Sequence variation at the interface of a nanobody and a Streptomyces acyl carrier protein

The starting design is a nanobody of 121 residues that sits against an acyl carrier protein from Streptomyces, using CDR2, CDR3 and part of its framework. All structures and binding effects described here are computed, not measured, and may be mistaken.

Target sequence: MNTDTTRDKVESELRALLTERFEVPAELITPQAHVFGDLGLDSVDLMSAVAIMEERHQLTVSDKDLENLLVIGGIIDHFTELLERT

Starting nanobody: QWQLVESGGGLVQAGGSLRLSCTASGFTISGLTSAWYRQTAGNEREWVAFIENLGFIYYAKSVKGRFTISRDNAKNTVYLQMNSLKPEDTAVYYCATHERNRPYRTGKSYWGQGTPVTVSS

Backbone model:
Amino acid sequence: MNTDTTRDKVESELRALLTERFEVPAELITPQAHVFGDLGLDSVDLMSAVAIMEERHQLTVSDKDLENLLVIGGIIDHFTELLERT
Amino acid sequence: QWQLVESGGGLVQAGGSLRLSCTASGFTISGLTSAWYRQTAGNEREWVAFIENLGFIYYAKSVKGRFTISRDNAKNTVYLQMNSLKPEDTAVYYCATHERNRPYRTGKSYWGQGTPVTVSS
């Protein structure tokens, strides 16, 4: 899907990261999917994915917010929010 | 054959405390993700607390500071200490364990039968 929305770009980027780097089957990646419960990842995987997204976008996710980044839809929403702040 | 058995649920007044236990048999919980979920009538099951397979601990925002998840590997048991309980904590609480998913091997999830908790005002 080709869109200009920030959310669509974040979703596409995160989906590619999970499938290509973390070898998550694409069909498991739903907005409701839990990183630990549904995607079978661990804290190192989560921290690595967040760090990659932080570097690509020159952002910082606070430690408090990191605790809330366990569901895919929430991760997409959070990075979208950060990118839309100016 | 495997089994997860929750216990410790019941009726408690608001502001009170309960300690839930979940004992596994037929498999070892060490090295697996251990979790507590809860479900209210008419809603999807929601996560409450995780000890993920490296030992890091996470809480849902609604319970952080009030609930504590812990694990005793020697007893093959996961606990949820619930303090400062509120009526909105009323739910059936489920213990679960999860293996890592892999592209060519789906990790198994093990679920308990649930233990009801009612918090009255």

Residues are numbered sequentially along each chain, not by an antibody scheme. In CDR2, F50 lies against target H34, F36 and G37, while E52 and Y58 both touch target F36 and hydrogen-bond to target S43. Binder L54 and F56 cover the target stretch from D42 to V44. From the framework, W47 rests on target H34 and L70, and K64 forms a salt bridge with target E67. In CDR3, R100 pairs with target D42 and D45, while H98, N101 and P103 meet target G37, G40 and E23, respectively. Each design below mutates the best nanobody so far, called the baseline, and is compared with it.

One would expect the Y104R design to bind about as tightly as the baseline. The CDR3 tyrosine has no steady contact with the target, and the arginine only grazes target E23. Although the charges are complementary, no salt bridge forms, and the mutation is not kept.

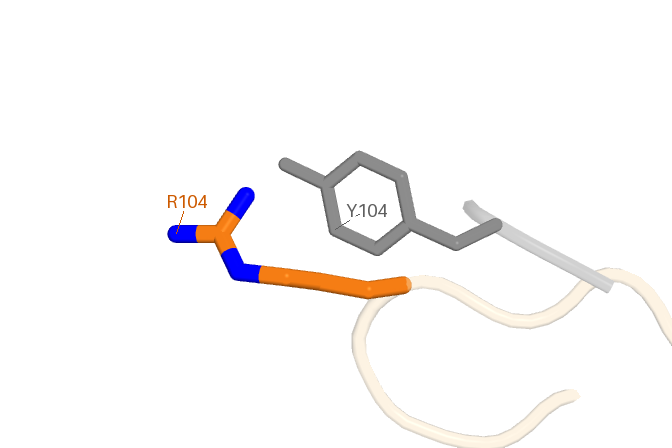
Y104R, with the old side chain in gray and the new in orange; target residues, blue in the close-ups, are too distant to appear here. Here and below, any dashes link polar atoms that lie close in one sampled model; the discussion ignores those that don't recur across predictions.

With F50Y in place, the nanobody is predicted to bind more loosely. Both rings lie against target H34, F36 and G37, so the contacts do not explain the loss. The added hydroxyl may be costly to bury without a hydrogen-bonding partner. F50 is retained.

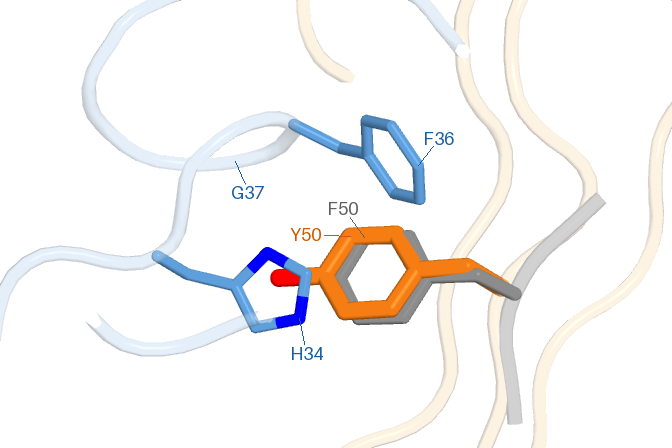
F50Y beside target H34, F36 and G37.

Relative to the baseline, F50L/F56L makes the modelled interaction far weaker. Binder F50 had covered target H34, F36 and G37, and binder F56 had covered target S43, but with two leucines the nanobody cannot be placed reliably. Leucine remains hydrophobic while lacking a broad, flat face, so at least one of the rings probably matters for shape. Both phenylalanines stay.

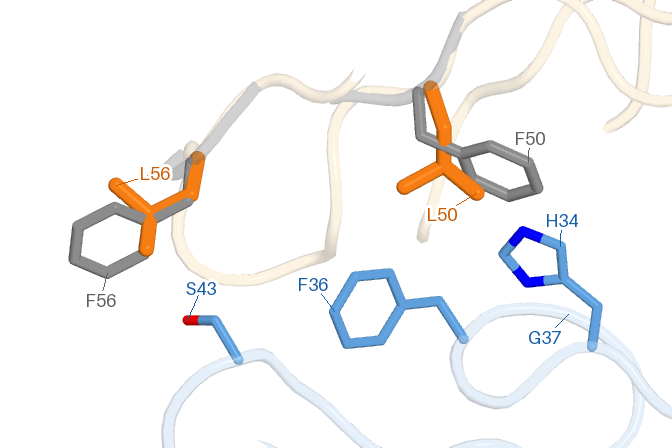
F50L/F56L with target H34, F36, G37 and S43.

T33F is predicted to reduce affinity. The CDR1 threonine only brushes target F36, whereas phenylalanine presses against target F36, G40 and L41. More contact is thus no guarantee of improvement, and the ring may crowd a surface that CDR2 already occupies. The baseline is unchanged.

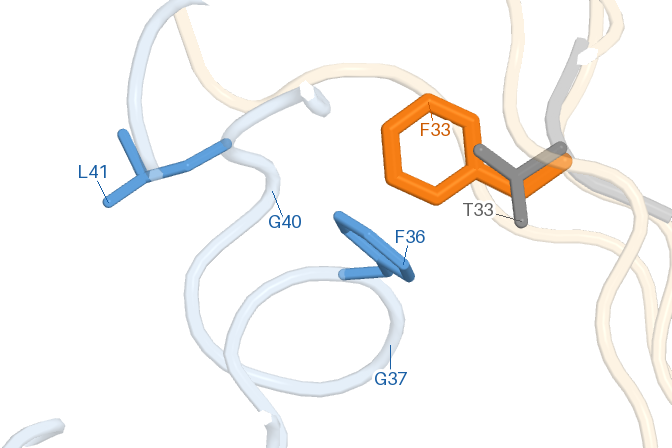
T33F near target F36, G37, G40 and L41.

Against the baseline, N53R/P103G is predicted to be the stronger binder. In CDR2, N53 makes only glancing contact with target L41 and D42, while arginine lies along D42 and forms a salt bridge with it. In CDR3, glycine gives up most of the proline's contact with target E23. The new charge pair is a plausible source of the gain, but a more flexible CDR3 could also contribute, and neither mutation is tested alone. Both enter the baseline.

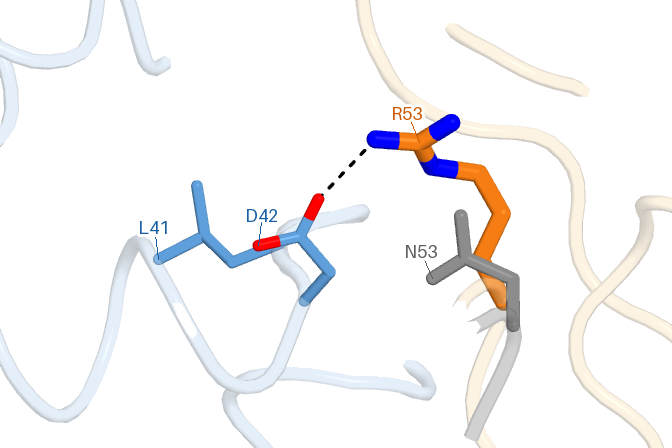
N53R beside target L41 and D42.

The L54N design would be expected to bind far more weakly than this new baseline. Leucine rests on target D42 and V44, and its replacement leaves no dependable model of the complex. Asparagine is similar in size but polar, which suggests that the target valine needs a nonpolar partner. L54 is kept.

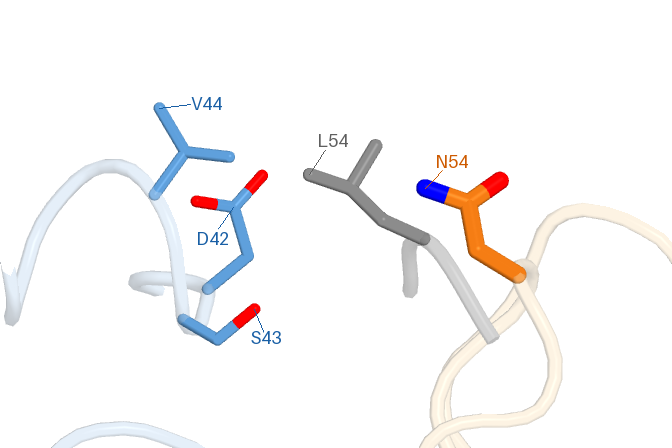
L54N with target D42, S43 and V44.

Once R100N is introduced, the nanobody is computed to bind more tightly. The arginine's salt bridge with target D45 disappears, and asparagine only skims target F36, G37 and G40. The nanobody also shifts: binder R102 takes over the pairing with D45, while binder N101 loses its hydrogen bonds to the backbone of target L39 and G40. Removing the long, charged side chain may let CDR3 settle more comfortably, although the rearrangement obscures the cause. R100N is carried forward.

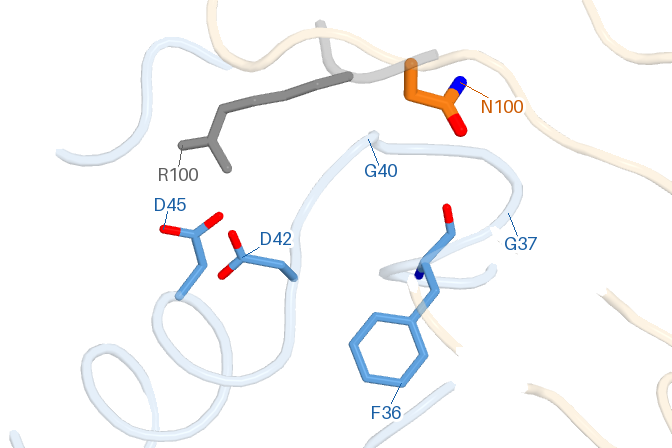
R100N among target F36, G37, G40, D42 and D45.

N100I leaves the predicted interaction about as strong as that of the baseline. Isoleucine settles against target G40, which asparagine touches only lightly. Since a polar and a nonpolar residue serve about equally well, the preceding gain probably owes more to losing arginine than to acquiring an amide. N100 remains.

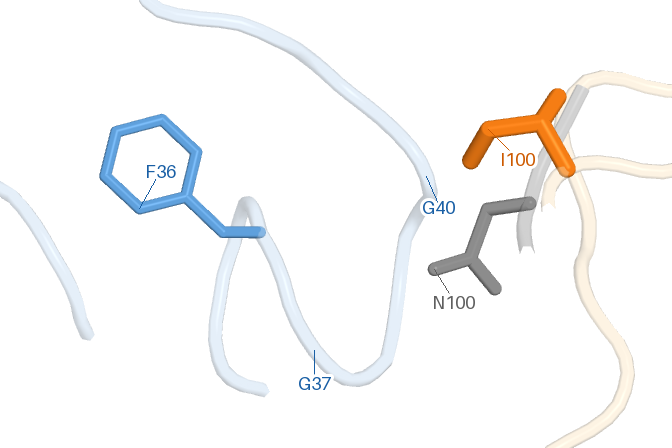
N100I near target F36, G37 and G40.

The computed effect of Y58F/R105K is a reduction in affinity. Tyrosine contacts target F36, L46 and L70 and hydrogen-bonds to target S43, whereas phenylalanine keeps only F36 and L70. In CDR3, lysine loses the arginine's faint contact with target L28. Binder N101 regains a backbone hydrogen bond with target G40, apparently without making up the difference. The missing hydroxyl is the likelier cause, though a role for R105K cannot be excluded. Neither mutation is kept.

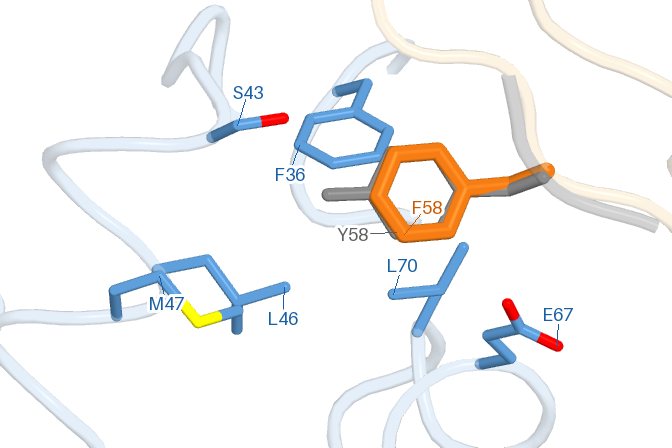
Y58F with target F36, S43, L46, M47, E67 and L70.

Compared with the baseline, G107V is modelled as the stronger binder. The CDR3 glycine makes no lasting contact, while valine lightly touches target G37, D38, L39 and G40. Meanwhile, the salt bridge between binder R102 and target D45 is lost, so the contacts alone hardly account for the gain. The branched side chain may restrain the loop or fill a shallow gap. G107V joins the baseline.

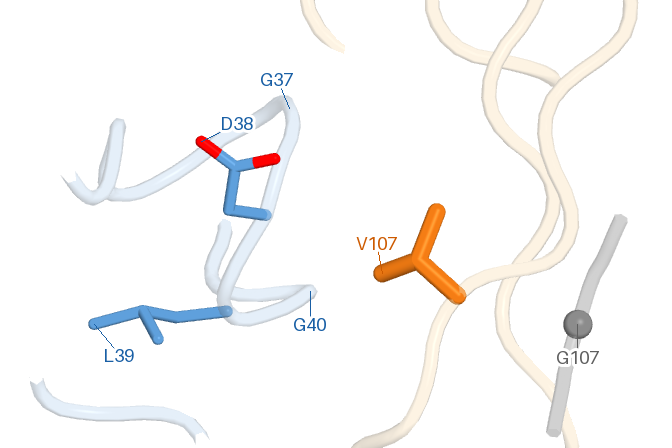
G107V beside target G37, D38, L39 and G40.

One would expect Y58G/Y104P to bind much more weakly than the baseline. Glycine at position 58 loses both the ring contacts with target F36 and L70 and the hydrogen bond to target S43. At position 104, tyrosine grazes target E23 and P25, and proline only E23. Binder F56 now reaches target F36, but binder R53 loses a hydrogen bond to the backbone of target G40. Removal of Y58 probably dominates, although proline could also distort CDR3. The design is set aside.

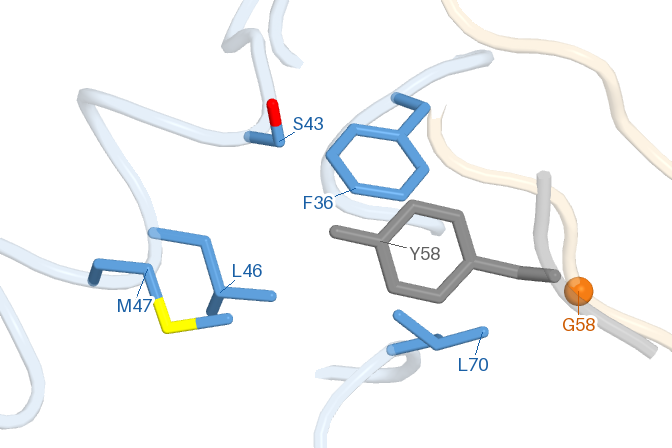
Y58G with target F36, S43, L46, M47 and L70.

With E52G, the nanobody is predicted to bind far more loosely. Glutamate lies against target F36 and S43 and hydrogen-bonds to both the backbone and the side chain of that serine, despite the like charge of target D42 nearby. Glycine yields no trustworthy placement, suggesting that these interactions outweigh any repulsion. E52 stays.

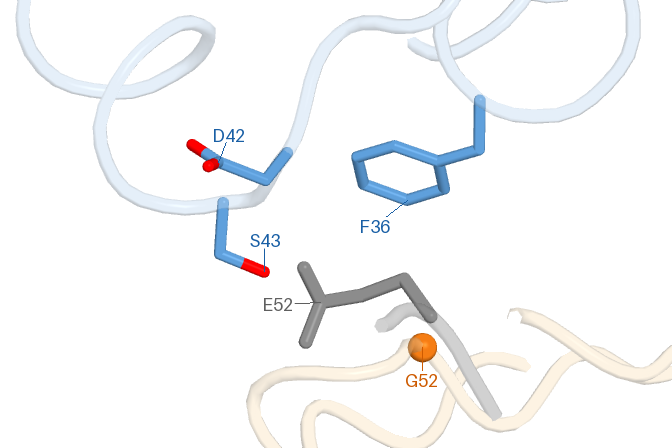
E52G laid onto the baseline pose, with target F36, D42 and S43.

Relative to the baseline, E52Y makes the computed interaction much weaker. The position of the nanobody is again uncertain, so no new contacts can be assigned. Tyrosine can form hydrogen bonds, but a bulky ring with one hydroxyl presumably cannot reproduce the carboxylate's hold on target S43. The baseline stands.

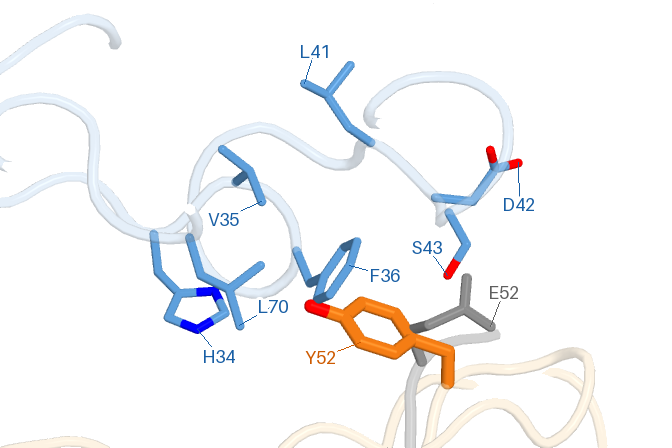
E52Y laid onto the baseline pose, with target H34, V35, F36, L41, D42, S43 and L70.

E52D is predicted to lower affinity sharply. Aspartate still hydrogen-bonds to the backbone and side chain of target S43, but it leaves target F36 and lies against target D42 as the nanobody shifts. Binder Y58 now touches S43 without its hydrogen bond, and binder R53 and N100 lose theirs to the backbone of target G40. A restored salt bridge from binder R102 to target D45 and closer contact between binder V107 and target L39 do not compensate. Being one methylene shorter, aspartate seems to reach the serine only by displacing the surrounding interface. Glutamate is retained.

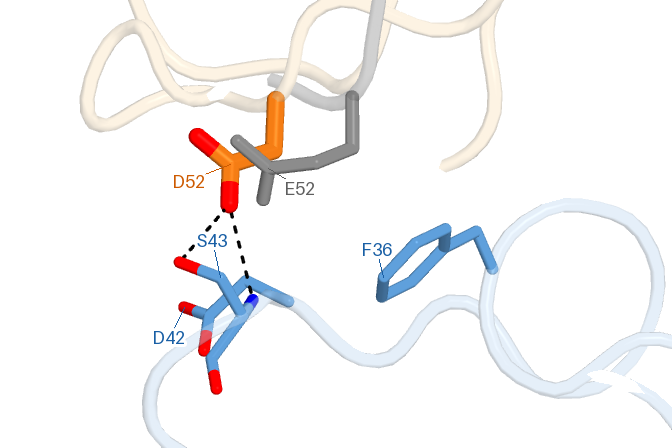
E52D beside target F36, D42 and S43.

Against the baseline, H98N is expected to be by far the weaker binder. The CDR3 histidine rests on target G37 and hydrogen-bonds to its backbone. Asparagine bonds to the backbone of both target F36 and G37 but loses the packing. Because glycine leaves the main chain exposed, a flat ring lying against it may be worth more than another polar contact. H98 is kept.

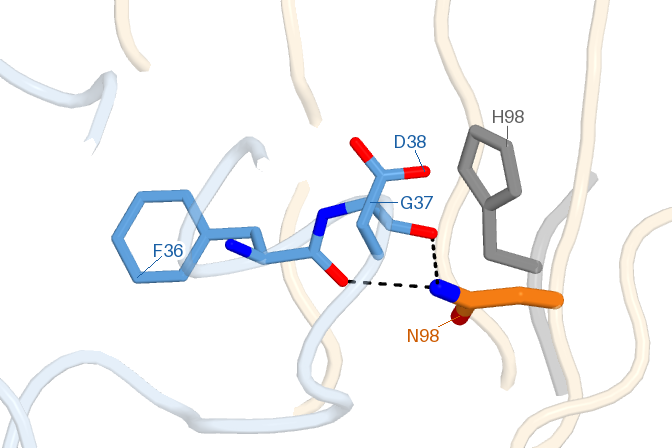
H98N near target F36, G37 and D38.

The E52S design would be expected to bind far more weakly than the baseline. No reliable arrangement of the complex emerges. Serine is polar, but it is probably too short to replace the glutamate's contact with target F36 and its hydrogen bonds to target S43. The mutation is not adopted.

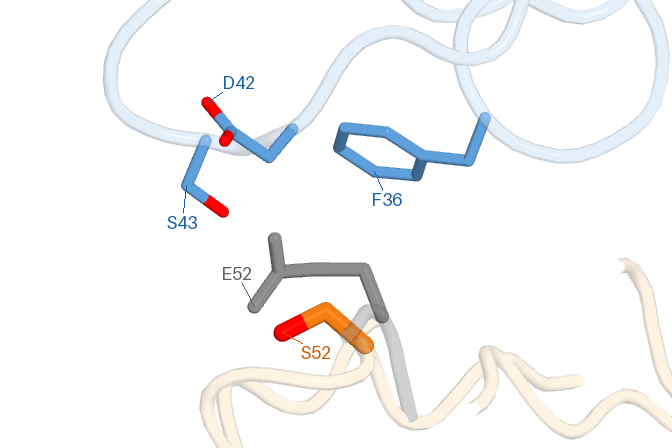
E52S laid onto the baseline pose, with target F36, D42 and S43.

The best design overall is N53R/R100N/P103G/G107V, which has a confidently modelled interface and is predicted to bind far better than the starting nanobody.

Final sequence: QWQLVESGGGLVQAGGSLRLSCTASGFTISGLTSAWYRQTAGNEREWVAFIERLGFIYYAKSVKGRFTISRDNAKNTVYLQMNSLKPEDTAVYYCATHENNRGYRTVKSYWGQGTPVTVSS

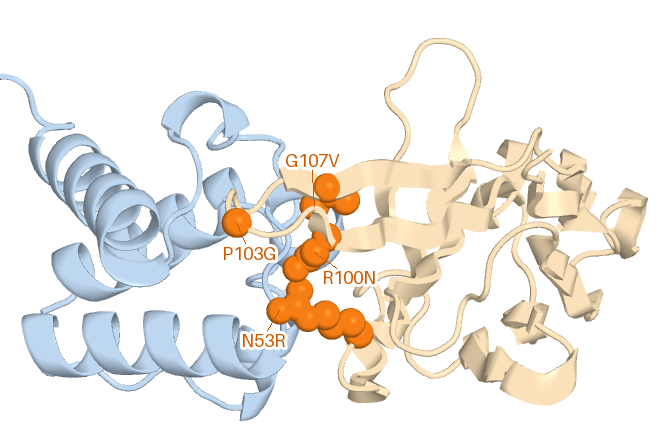
The final complex, with the target in pale blue, the nanobody in pale orange and the side chains that differ from the start as orange spheres.

The predictions favor a binder that covers target H34, F36, G37 and L70 with aromatic rings and makes precisely placed hydrogen bonds to target S43. On the binder, the clearest preferences are glutamate at 52, apparently for its length as well as its carboxylate, phenylalanine at 50, nonpolar leucine at 54 and histidine at 98. Binder F56 and Y58 also appear important, although the evidence comes from paired mutations, while the framework contacts of W47 and K64 persist but are untested. Around this core, the models favor arginine at 53 facing target D42, together with glycine at 103, as well as asparagine or isoleucine at 100 and valine at 107.

The predictions disfavor shortening or replacing binder E52, putting polar groups at 50 or 54, stripping rings from the interface and introducing a bulky ring at 33. Nor do they reward positive charge everywhere on this acidic site, since arginine brings no gain at binder position 104 and is better replaced at 100.